# Minibinder replacements against a serine aminopeptidase S33 domain-containing protein

The target is a serine aminopeptidase S33 domain-containing protein from Pseudomonadota.

Target sequence: MPSERFEFLGDRGQRLAARLDRPDGRPRATALFAHCFTCGKDVLAASRIAGALVGHGFACLRFDFTGLGASEGEFGNAGFSSNVEDLVAAAACLRERGQVPELMIGHSLGGAAVLAAAAHVPEVRAVATIGAPAEVDHVLHQFGAGLEAIERDGSAEVVLAGRTFTISRSFVEDARAHRLPERLARLGRAILVMHAPTDATVGVDNARAIFDAARHPKSFVALDGADHLLSRPADSRYAAAVIAAWAERYLSPAD

Starting binder: SEQGFFSGPSADDLIQQLMEEFGLTRDEAEDLLDATIADMDENLSDEEYDKFMAELVGAKTFEEFQKTDAFKTFMKNARLALQ

Predicted structure:
Amino acid sequence: MPSERFEFLGDRGQRLAARLDRPDGRPRATALFAHCFTCGKDVLAASRIAGALVGHGFACLRFDFTGLGASEGEFGNAGFSSNVEDLVAAAACLRERGQVPELMIGHSLGGAAVLAAAAHVPEVRAVATIGAPAEVDHVLHQFGAGLEAIERDGSAEVVLAGRTFTISRSFVEDARAHRLPERLARLGRAILVMHAPTDATVGVDNARAIFDAARHPKSFVALDGADHLLSRPADSRYAAAVIAAWAERYLSPAD
Amino acid sequence: SEQGFFSGPSADDLIQQLMEEFGLTRDEAEDLLDATIADMDENLSDEEYDKFMAELVGAKTFEEFQKTDAFKTFMKNARLALQ
């Protein structure tokens, strides 16, 4: 399945690596996908969901956030605000290409990022989250004892998903400054909250919190038997199928 | 020590391995990775896939993963996808 590859300028002018997967002919709509924070295997879920969405007639843009993958920048200095700016830049890139994103999809912290970014992307009609935390600072749990060191020393090395990152105090402060539920209360877009009830990384109560904070139209779908990473291919295919069907009533008319 | 929920090789580790093993550019290795995953997703039973994922997630380093049956399976499927 060949991808169209390009770069766009993200937060602070970093070049970000992007892949656009397309169906044959004219796509039903374009989805913008935001990957998870610390998943060493987040390419699997992103790749599978993008491929499944193409099978449902969507184009799907994936990209590496600042400081990750093939993108420029330093992860430990970027923070959640940088992820939001990168998403807005990705959407602007799609707009310039005539491929406006009507659908945003986010996995894990990427789910929080698409919820935060959607207000700044006028073309987005529908937002889906998969295993998303209700608060941005939820990710700080993964720092463990390193969180105290960062706050005390201004930065520290932290091991995340088997990789070592130098995390700045500003990263931590940025995560704590976001108030996602307040933003959700004002967000006037269709929302689908997807979550595995037994998710061991982000508890399912986060899905309830997102759903409760959001305005209608809003929907919830349980991913029974799935894990946080959607490690089984069938779970990624199911999530994509539900998203495609759900989004249809909120997207622009097909013609 | 045992920190975090998940450990194991990153996509970058796998991409680098494919680049080195098959003499590919990064773009070619990324395409091969996607094709390999798609072929494995179609062809592995649920039991085979669960075993593969357990070894992938359970490895603490990429070097550890390279010693597993999961790595051998991954590389075998990558080679087939190139043909």
């Amino acid at each position: 399945m060949p991808s169209e590859r390009f770069e766009f300028l993200g937060d602070r002018g970093q070049r970000l690596a992007a892949r656009l997967d397309r169906p044959d002919g004219r796509p039903r709509a374009t989805a913008l996908f935001a990957h998870c924070f610390t998943c060493g295997k987040d390419v699997l879920a992103a790749s599978r969901i993008a491929g499944a969405l193409v099978g449902h007639g969507f184009a799907c843009l994936r990209f590496d956030f600042t400081g990750l993958g093939a993108s420029e920048g330093e992860f430990g200095n970027a923070g959640f605000s940088s992820n939001v700016e990168d998403l807005v830049a990705a959407a602007a890139c799609l707009r310039e290409r005539g491929q406006v994103p009507e659908l945003m999809i986010g996995h894990s912290l990427g789910g929080a990022a698409v919820l935060a970014a959607a207000a700044h992307v006028p073309e987005v009609r529908a937002v889906a989250t998969i295993g998303a935390p209700a608060e941005v600072d939820h990710v700080l749990h993964q720092f463990g004892a390193g969180l105290e060191a960062i706050e005390r020393d201004g930065s520290a090395e932290v091991v995340l998903a088997g990789r070592t990152f130098t995390i700045s105090r500003s990263f931590v402060e940025d995560a704590r400054a976001h108030r996602l539920p307040e933003r959700l209360a004002r967000l006037g877009r269709a929302i689908l909250v997807m979550h595995a009830p037994t998710d061991a990384t982000v508890g399912v109560d986060n899905a309830r919190a997102i759903f409760d904070a959001a305005r209608h139209p809003k929907s919830f779908v349980a991913l029974d038997g799935a894990d946080h990473l959607l490690s089984r291919p069938a779970d990624s295919r199911y999530a994509a199928a539900v998203i495609a069907a759900w989004a249809e009533r909120y997207l622009s008319p097909a013609d | 020590s045992e920190q975090g929920f998940f450990s194991g090789p990153s996509a970058d580790d796998l991409i680098q391995q494919l680049m080195e093993e098959f003499g590919l550019t990064r773009d070619e290795a990324e395409d091969l990775l996607d094709a390999t995953i798609a072929d494995m997703d179609e062809n592995l039973s649920d039991e085979e896939y669960d075993k593969f994922m357990a070894e992938l997630v359970g490895a603490k380093t990429f070097e550890e993963f390279q010693k597993t049956d999961a790595f051998k399976t991954f590389m075998k499927n990558a080679r087939l996808a190139l043909q």

All structures, and all judgments of whether binding rises, falls or holds, are computed rather than measured.

## Asparagine in place of Asp27

Asp27, in binder helix 2, packs against target Arg5 and forms a salt bridge with it. Asparagine here is predicted to leave binding about level with the baseline, the best design so far, and is not adopted. The packing survives without the bridge, suggesting that this charge is dispensable.

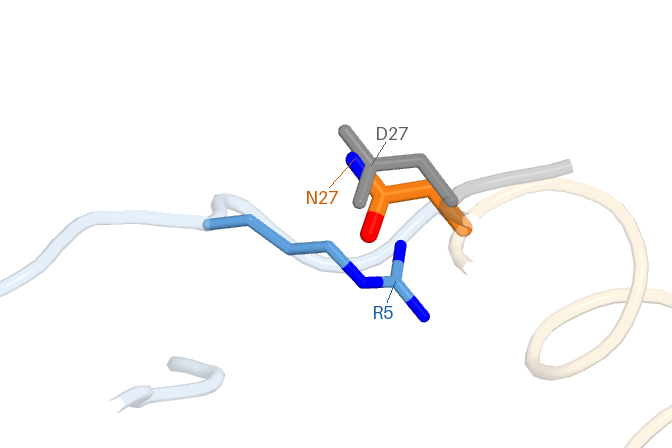
Asparagine (orange) in place of Asp27 (gray), with target Arg5 (blue). These views use one predicted model apiece and draw its polar contacts as dashes; the text goes by what most predictions agree on, which may be fewer bonds.

## Alanine in place of Asp31

Asp31, one turn further along, forms salt bridges with target Arg5 and Arg19. With alanine, the predicted association deteriorates sharply, and Asp31 stays. No reliable pose emerges, so the new contacts are unknown, but a carboxylate pairing with both arginines is probably an important anchor.

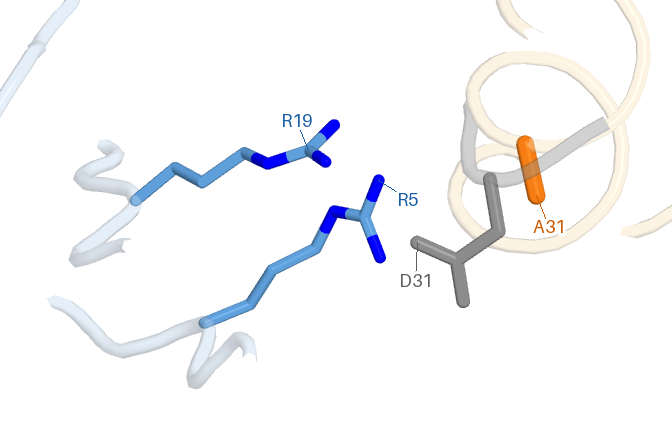
Alanine in place of Asp31, with target Arg5 and Arg19.

## Tyrosine in place of Leu33

Leu33, in binder helix 2, has no consistent contact with the target. The tyrosine variant is expected to bind about as avidly as the baseline, which is unchanged. Tyr33 lies against target Asp42 and hydrogen-bonds to its backbone, contacts that apparently add little.

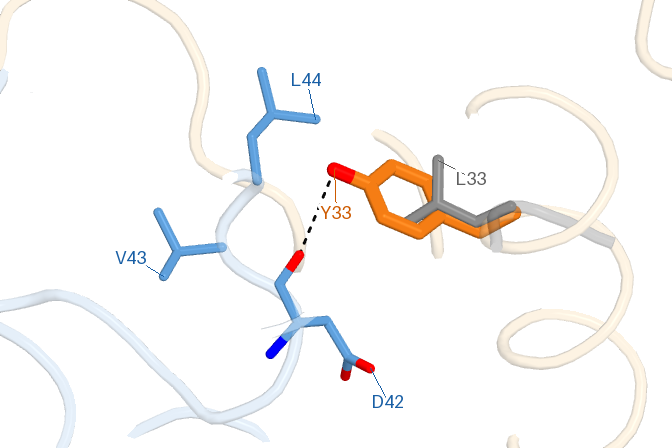
Tyrosine in place of Leu33, with target Asp42, Val43 and Leu44.

## Tyrosine in place of Asp41

Binder Asp41, in helix 2, forms a salt bridge with target Arg48 and rests against Pro233. The computed effect of tyrosine is reduced target engagement, so it is set aside. The variant cannot be placed with confidence, though a bulky, neutral ring plausibly suits this site less than a small acid.

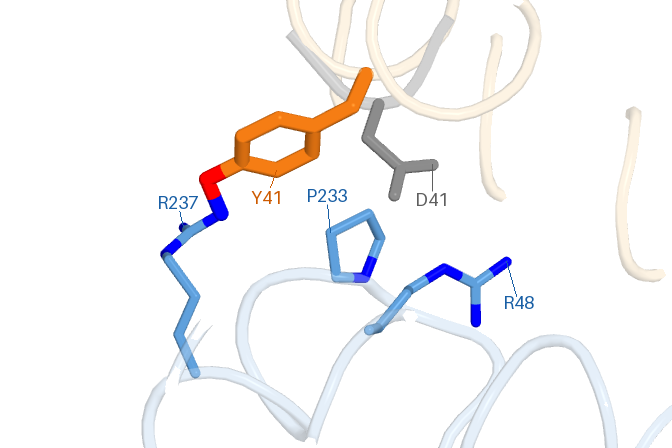
Tyrosine in place of Asp41, with target Arg48, Pro233 and Arg237.

## Phenylalanine in place of Leu56

Leu56, in binder helix 3, only grazes target Leu44. The phenylalanine variant is predicted to bind more strongly and becomes the baseline. The ring makes no persistent target contact in this model, so the contacts do not explain the gain.

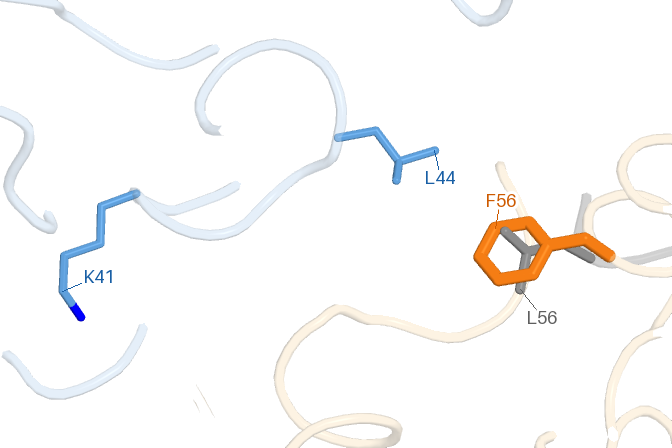
Phenylalanine in place of Leu56, with target Lys41 and Leu44.

## Phenylalanine in place of Pro9

Pro9, in the binder's N-terminal loop, lacks a stable target contact. Phenylalanine is a predicted gain for binding and is carried forward alongside Phe56.

Phe9 packs against target Lys41, and the pose shifts. Binder Phe6 gains contacts with target Thr38, Val139 and Gln142, while binder Ala11 and Ile15 leave target Asp42, and binder Glu30 loses its salt bridge to Lys41. The benefit may come from reseating the loop as well as from the ring itself.

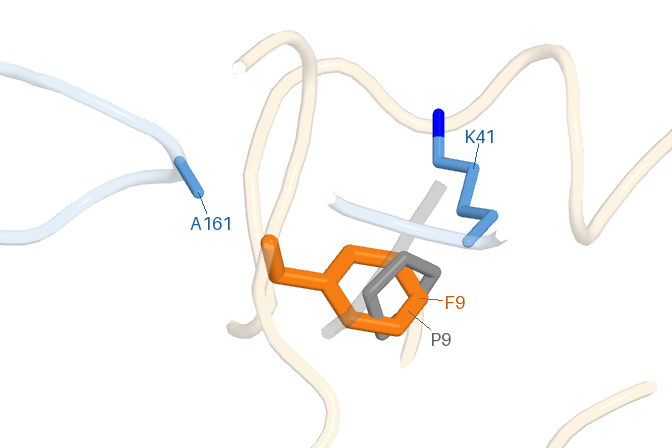
Phenylalanine in place of Pro9, with target Lys41 and Ala161 and the old binder laid onto the new pose.

## Asparagine in place of Asp41

This step returns to binder Asp41, which pairs with target Arg48 and touches Pro233. With asparagine, the modelled association deteriorates, and aspartate is retained. The amide still touches Pro233 but loses the salt bridge. Since the two side chains are similar in size, charge appears to matter here.

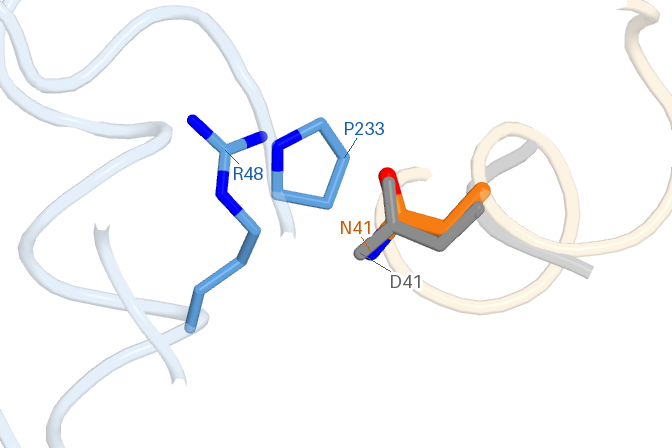
Asparagine in place of Asp41, with target Arg48 and Pro233.

## Valine in place of Ser10

Ser10, just before binder helix 1, lightly brushes target Thr38, Gly40, Ala161 and Arg163. The valine variant is expected to bind less avidly than the baseline and is dropped.

Val10 finds no lasting contact, and the pose moves. Binder Phe9 picks up target Thr38, Arg163 and Phe165, but binder Phe5 loses His138, Val139 and Val202. A branched side chain may disturb the loop at the expense of Phe5.

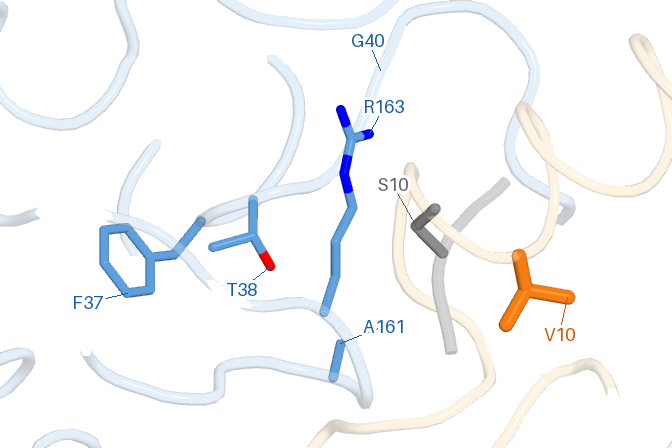
Valine in place of Ser10, with target Thr38, Gly40, Ala161 and Arg163.

## Tryptophan in place of Phe9

Phe9, in the binder's loop, lies against target Lys41. Tryptophan reduces predicted target engagement, so Phe9 remains. The larger ring packs against the same lysine, leaving the loss without a clear explanation in the contacts.

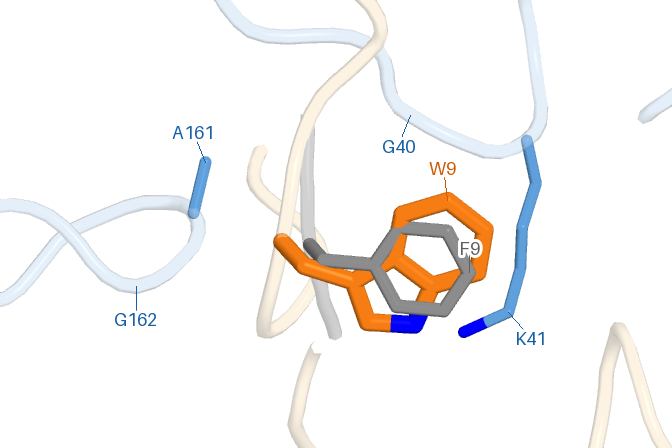
Tryptophan in place of Phe9, with target Gly40, Lys41, Ala161 and Gly162.

## Glutamate in place of Ala11

Ala11, in binder helix 1, packs against target Val43. The glutamate variant is predicted to bind far less strongly than the baseline and is discarded. Glu11 keeps that contact but brings its negative charge close to target Asp64. Repulsion probably outweighs the contacts gained elsewhere, including a hydrogen bond from binder Glu2 to target His138.

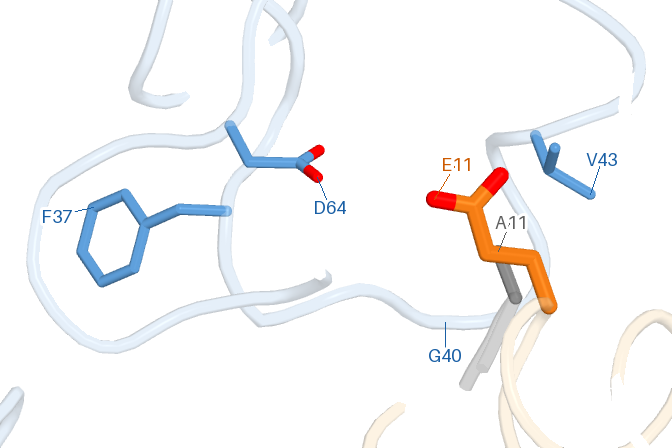
Glutamate in place of Ala11, with target Val43 and Asp64.

## Isoleucine in place of Tyr49

Tyr49, in binder helix 3, hydrogen-bonds to target Arg48 and the Ser231 backbone, and packs against Ser231 and Pro233. Isoleucine is a computed gain for binding and joins Phe9 and Phe56 in the baseline.

Ile49 keeps only the Pro233 contact. Elsewhere, binder Phe6 gains target Phe143, and binder Arg26 leaves target Ala70. A compact nonpolar group may suit the proline better, and the lost hydrogen bonds may have been worth little, since they compete with bonds to water.

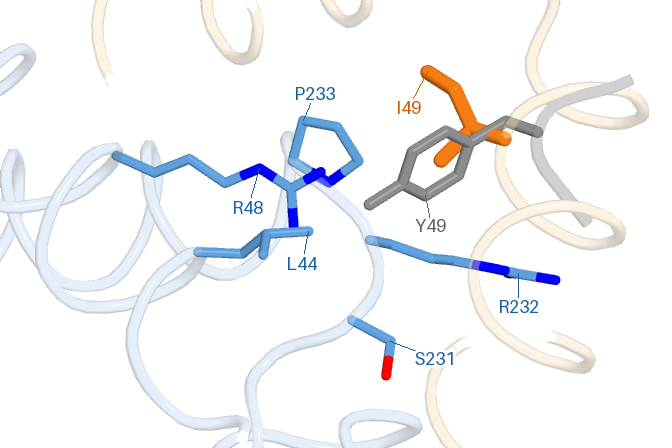
Isoleucine in place of Tyr49, with target Arg48, Ser231 and Pro233.

## Glutamate in place of Asp41

Binder Asp41 still pairs with target Arg48 beside Pro233. With glutamate, the predicted association deteriorates severely, and the baseline stands.

Glu41 preserves both contacts and adds packing against Arg48. Binder Asp12 gains target Arg163, while binder Phe6 loses target Phe143. These changes do not readily explain so large a loss. Together with tyrosine and asparagine, the result suggests that the site needs both negative charge and a short side chain.

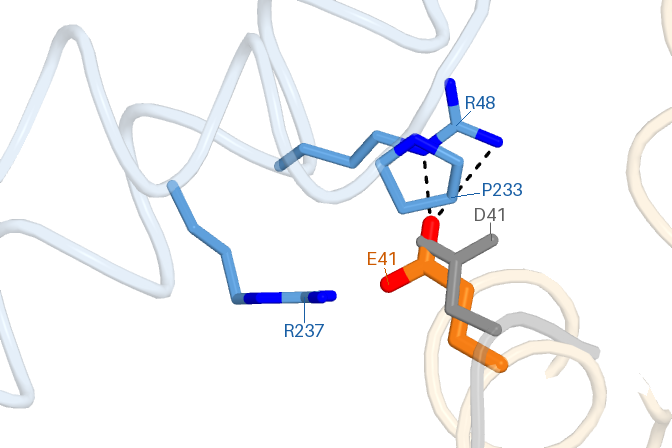
Glutamate in place of Asp41, with target Arg48, Pro233 and Arg237.

## Tryptophan in place of Phe56

In the current baseline, binder Phe56 packs against target Lys41 and Leu44 and makes a backbone hydrogen bond with Lys41. The tryptophan variant is expected to bind less avidly and is not kept.

Trp56 retains only Leu44, and the pose changes. Binder Phe5 loses target Pro133, binder Phe6 loses Thr38 and Val139, and binder Arg26 approaches the like charge of target Lys41. The indole may be too large for the baseline arrangement.

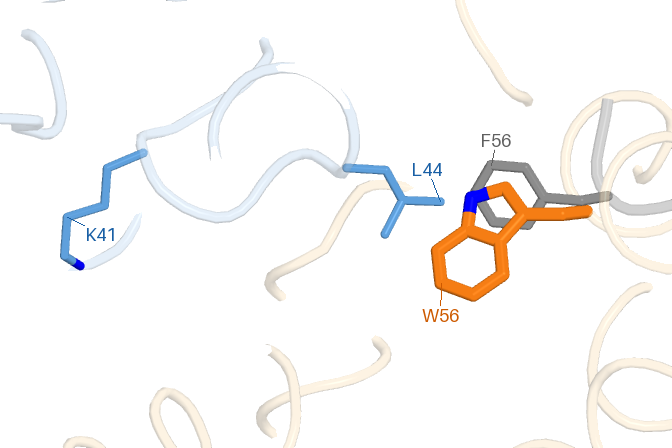
Tryptophan in place of Phe56, with target Lys41 and Leu44.

## Alanine in place of Gly4

Gly4, in the binder's N-terminal loop, makes marginal contact with target Gln142 and Thr201. Alanine lowers computed target engagement, so glycine stays. Ala4 grazes the same residues, but neighboring Phe5 loses target Pro133, His138 and Val139, while binder Phe6 gains target Leu229. Glycine's backbone freedom may help seat Phe5.

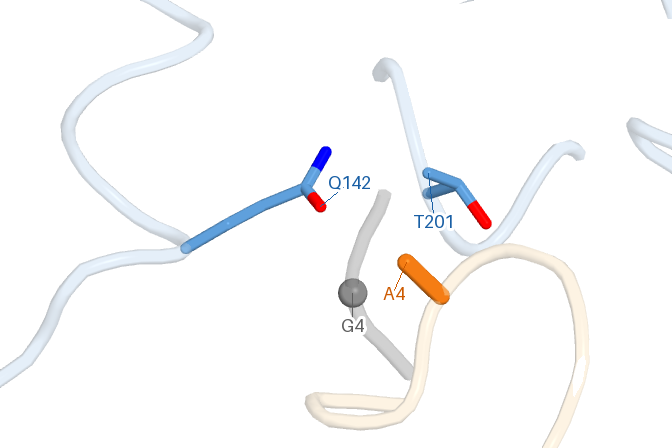
Alanine in place of Gly4, with target Gln142 and Thr201.

## Asparagine in place of Met53

Met53, in binder helix 3, packs against target Leu44 and Ser231. The asparagine variant is predicted to bind less strongly and is set aside.

Asn53 stays against Ser231 and hydrogen-bonds to its backbone, but no longer reaches Leu44. Binder Phe5 also loses target Pro133, and binder Phe6 loses Val139 and Phe143. The polar bond apparently cannot make up for the lost hydrophobic packing.

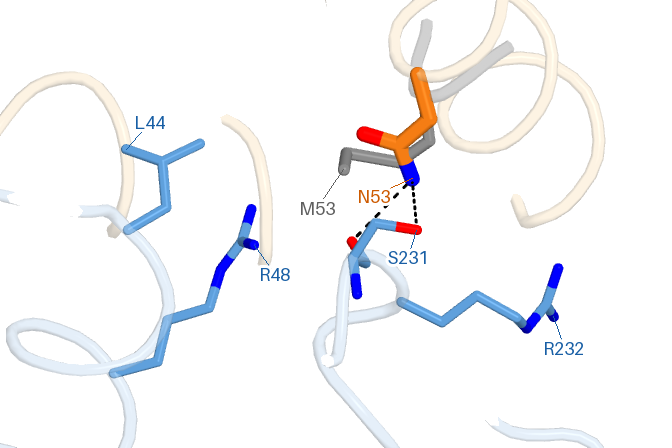
Asparagine in place of Met53, with target Leu44 and Ser231.

## Valine in place of Phe56

This step revisits binder Phe56, which contacts target Lys41 and Leu44. Valine is a predicted loss for binding, and phenylalanine remains.

Val56 holds neither contact, and binder Phe5 loses target Pro133, His138 and Thr201. As with tryptophan, binder Ala11 and Ile15 return to target Asp42. With leucine, valine and tryptophan all faring less well, a phenyl ring seems to offer the most suitable size and shape.

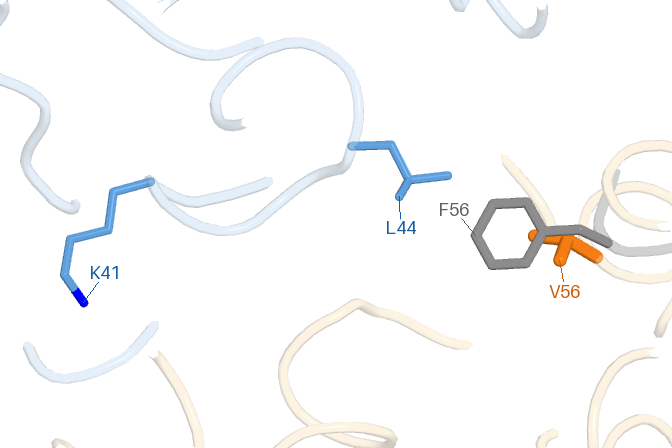
Valine in place of Phe56, with target Lys41 and Leu44.

## Alanine in place of Ser7

Ser7, in the binder's N-terminal loop, skims target Cys39, Lys41 and Ala161. With alanine, the modelled association deteriorates, so serine is retained. Ala7 only brushes target Ala161 and Gly162. Binder Phe6 loses target Phe143, and binder Phe9 and Val57 lose their contacts with target Lys41. The serine hydroxyl may help organize the loop.

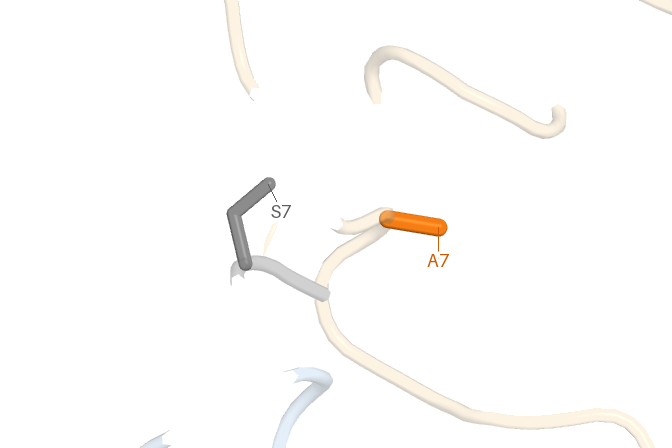
Alanine in place of Ser7, with the old binder laid onto the new pose.

## Final design

The best design overall carries phenylalanine in place of Pro9, isoleucine in place of Tyr49 and phenylalanine in place of Leu56. It is predicted to bind far better than the starting binder, and its interface is modelled with confidence.

Final binder: SEQGFFSGFSADDLIQQLMEEFGLTRDEAEDLLDATIADMDENLSDEEIDKFMAEFVGAKTFEEFQKTDAFKTFMKNARLALQ

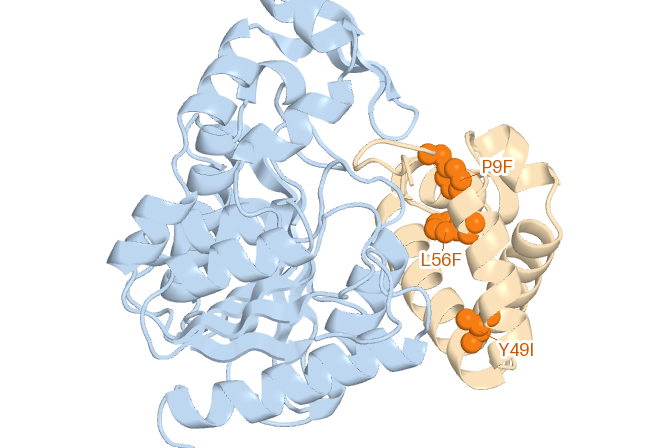
The whole final complex, with the target pale blue, the binder pale orange and the side chains that differ from the start as orange spheres.

## What the target wants from a binder

The predictions favor an aromatic N-terminal loop. Binder Phe5 packs among target Pro133, His138, Val139 and Val202, and binder Phe6 against Val139, Phe143 and Leu160, although neither ring is itself varied. Phenylalanine is preferred at position 9, against target Lys41. Gly4, Ser7 and Ser10 appear to support this arrangement despite their light contacts. Position 11, beside target Val43 and near Asp64, favors small, neutral alanine.

Along binder helix 2, the predictions favor acids facing the target's arginines. Asp31 pairs with Arg5 and Arg19, and Asp41, where the short acid is preferred, with Arg48. Binder Asp34 also pairs with Arg19 and Arg62 but is untested. The charge at position 27 appears optional.

Along binder helix 3, they favor nonpolar side chains: Ile49 against target Pro233, Met53 against Leu44 and Ser231, and Phe56 against Lys41 and Leu44.

The predictions argue against removing the acid at binder position 31 or 41, lengthening it at 41, placing one at 11, putting tryptophan at 9 or 56, shrinking 56, and trading the packing of Met53 for a hydrogen bond.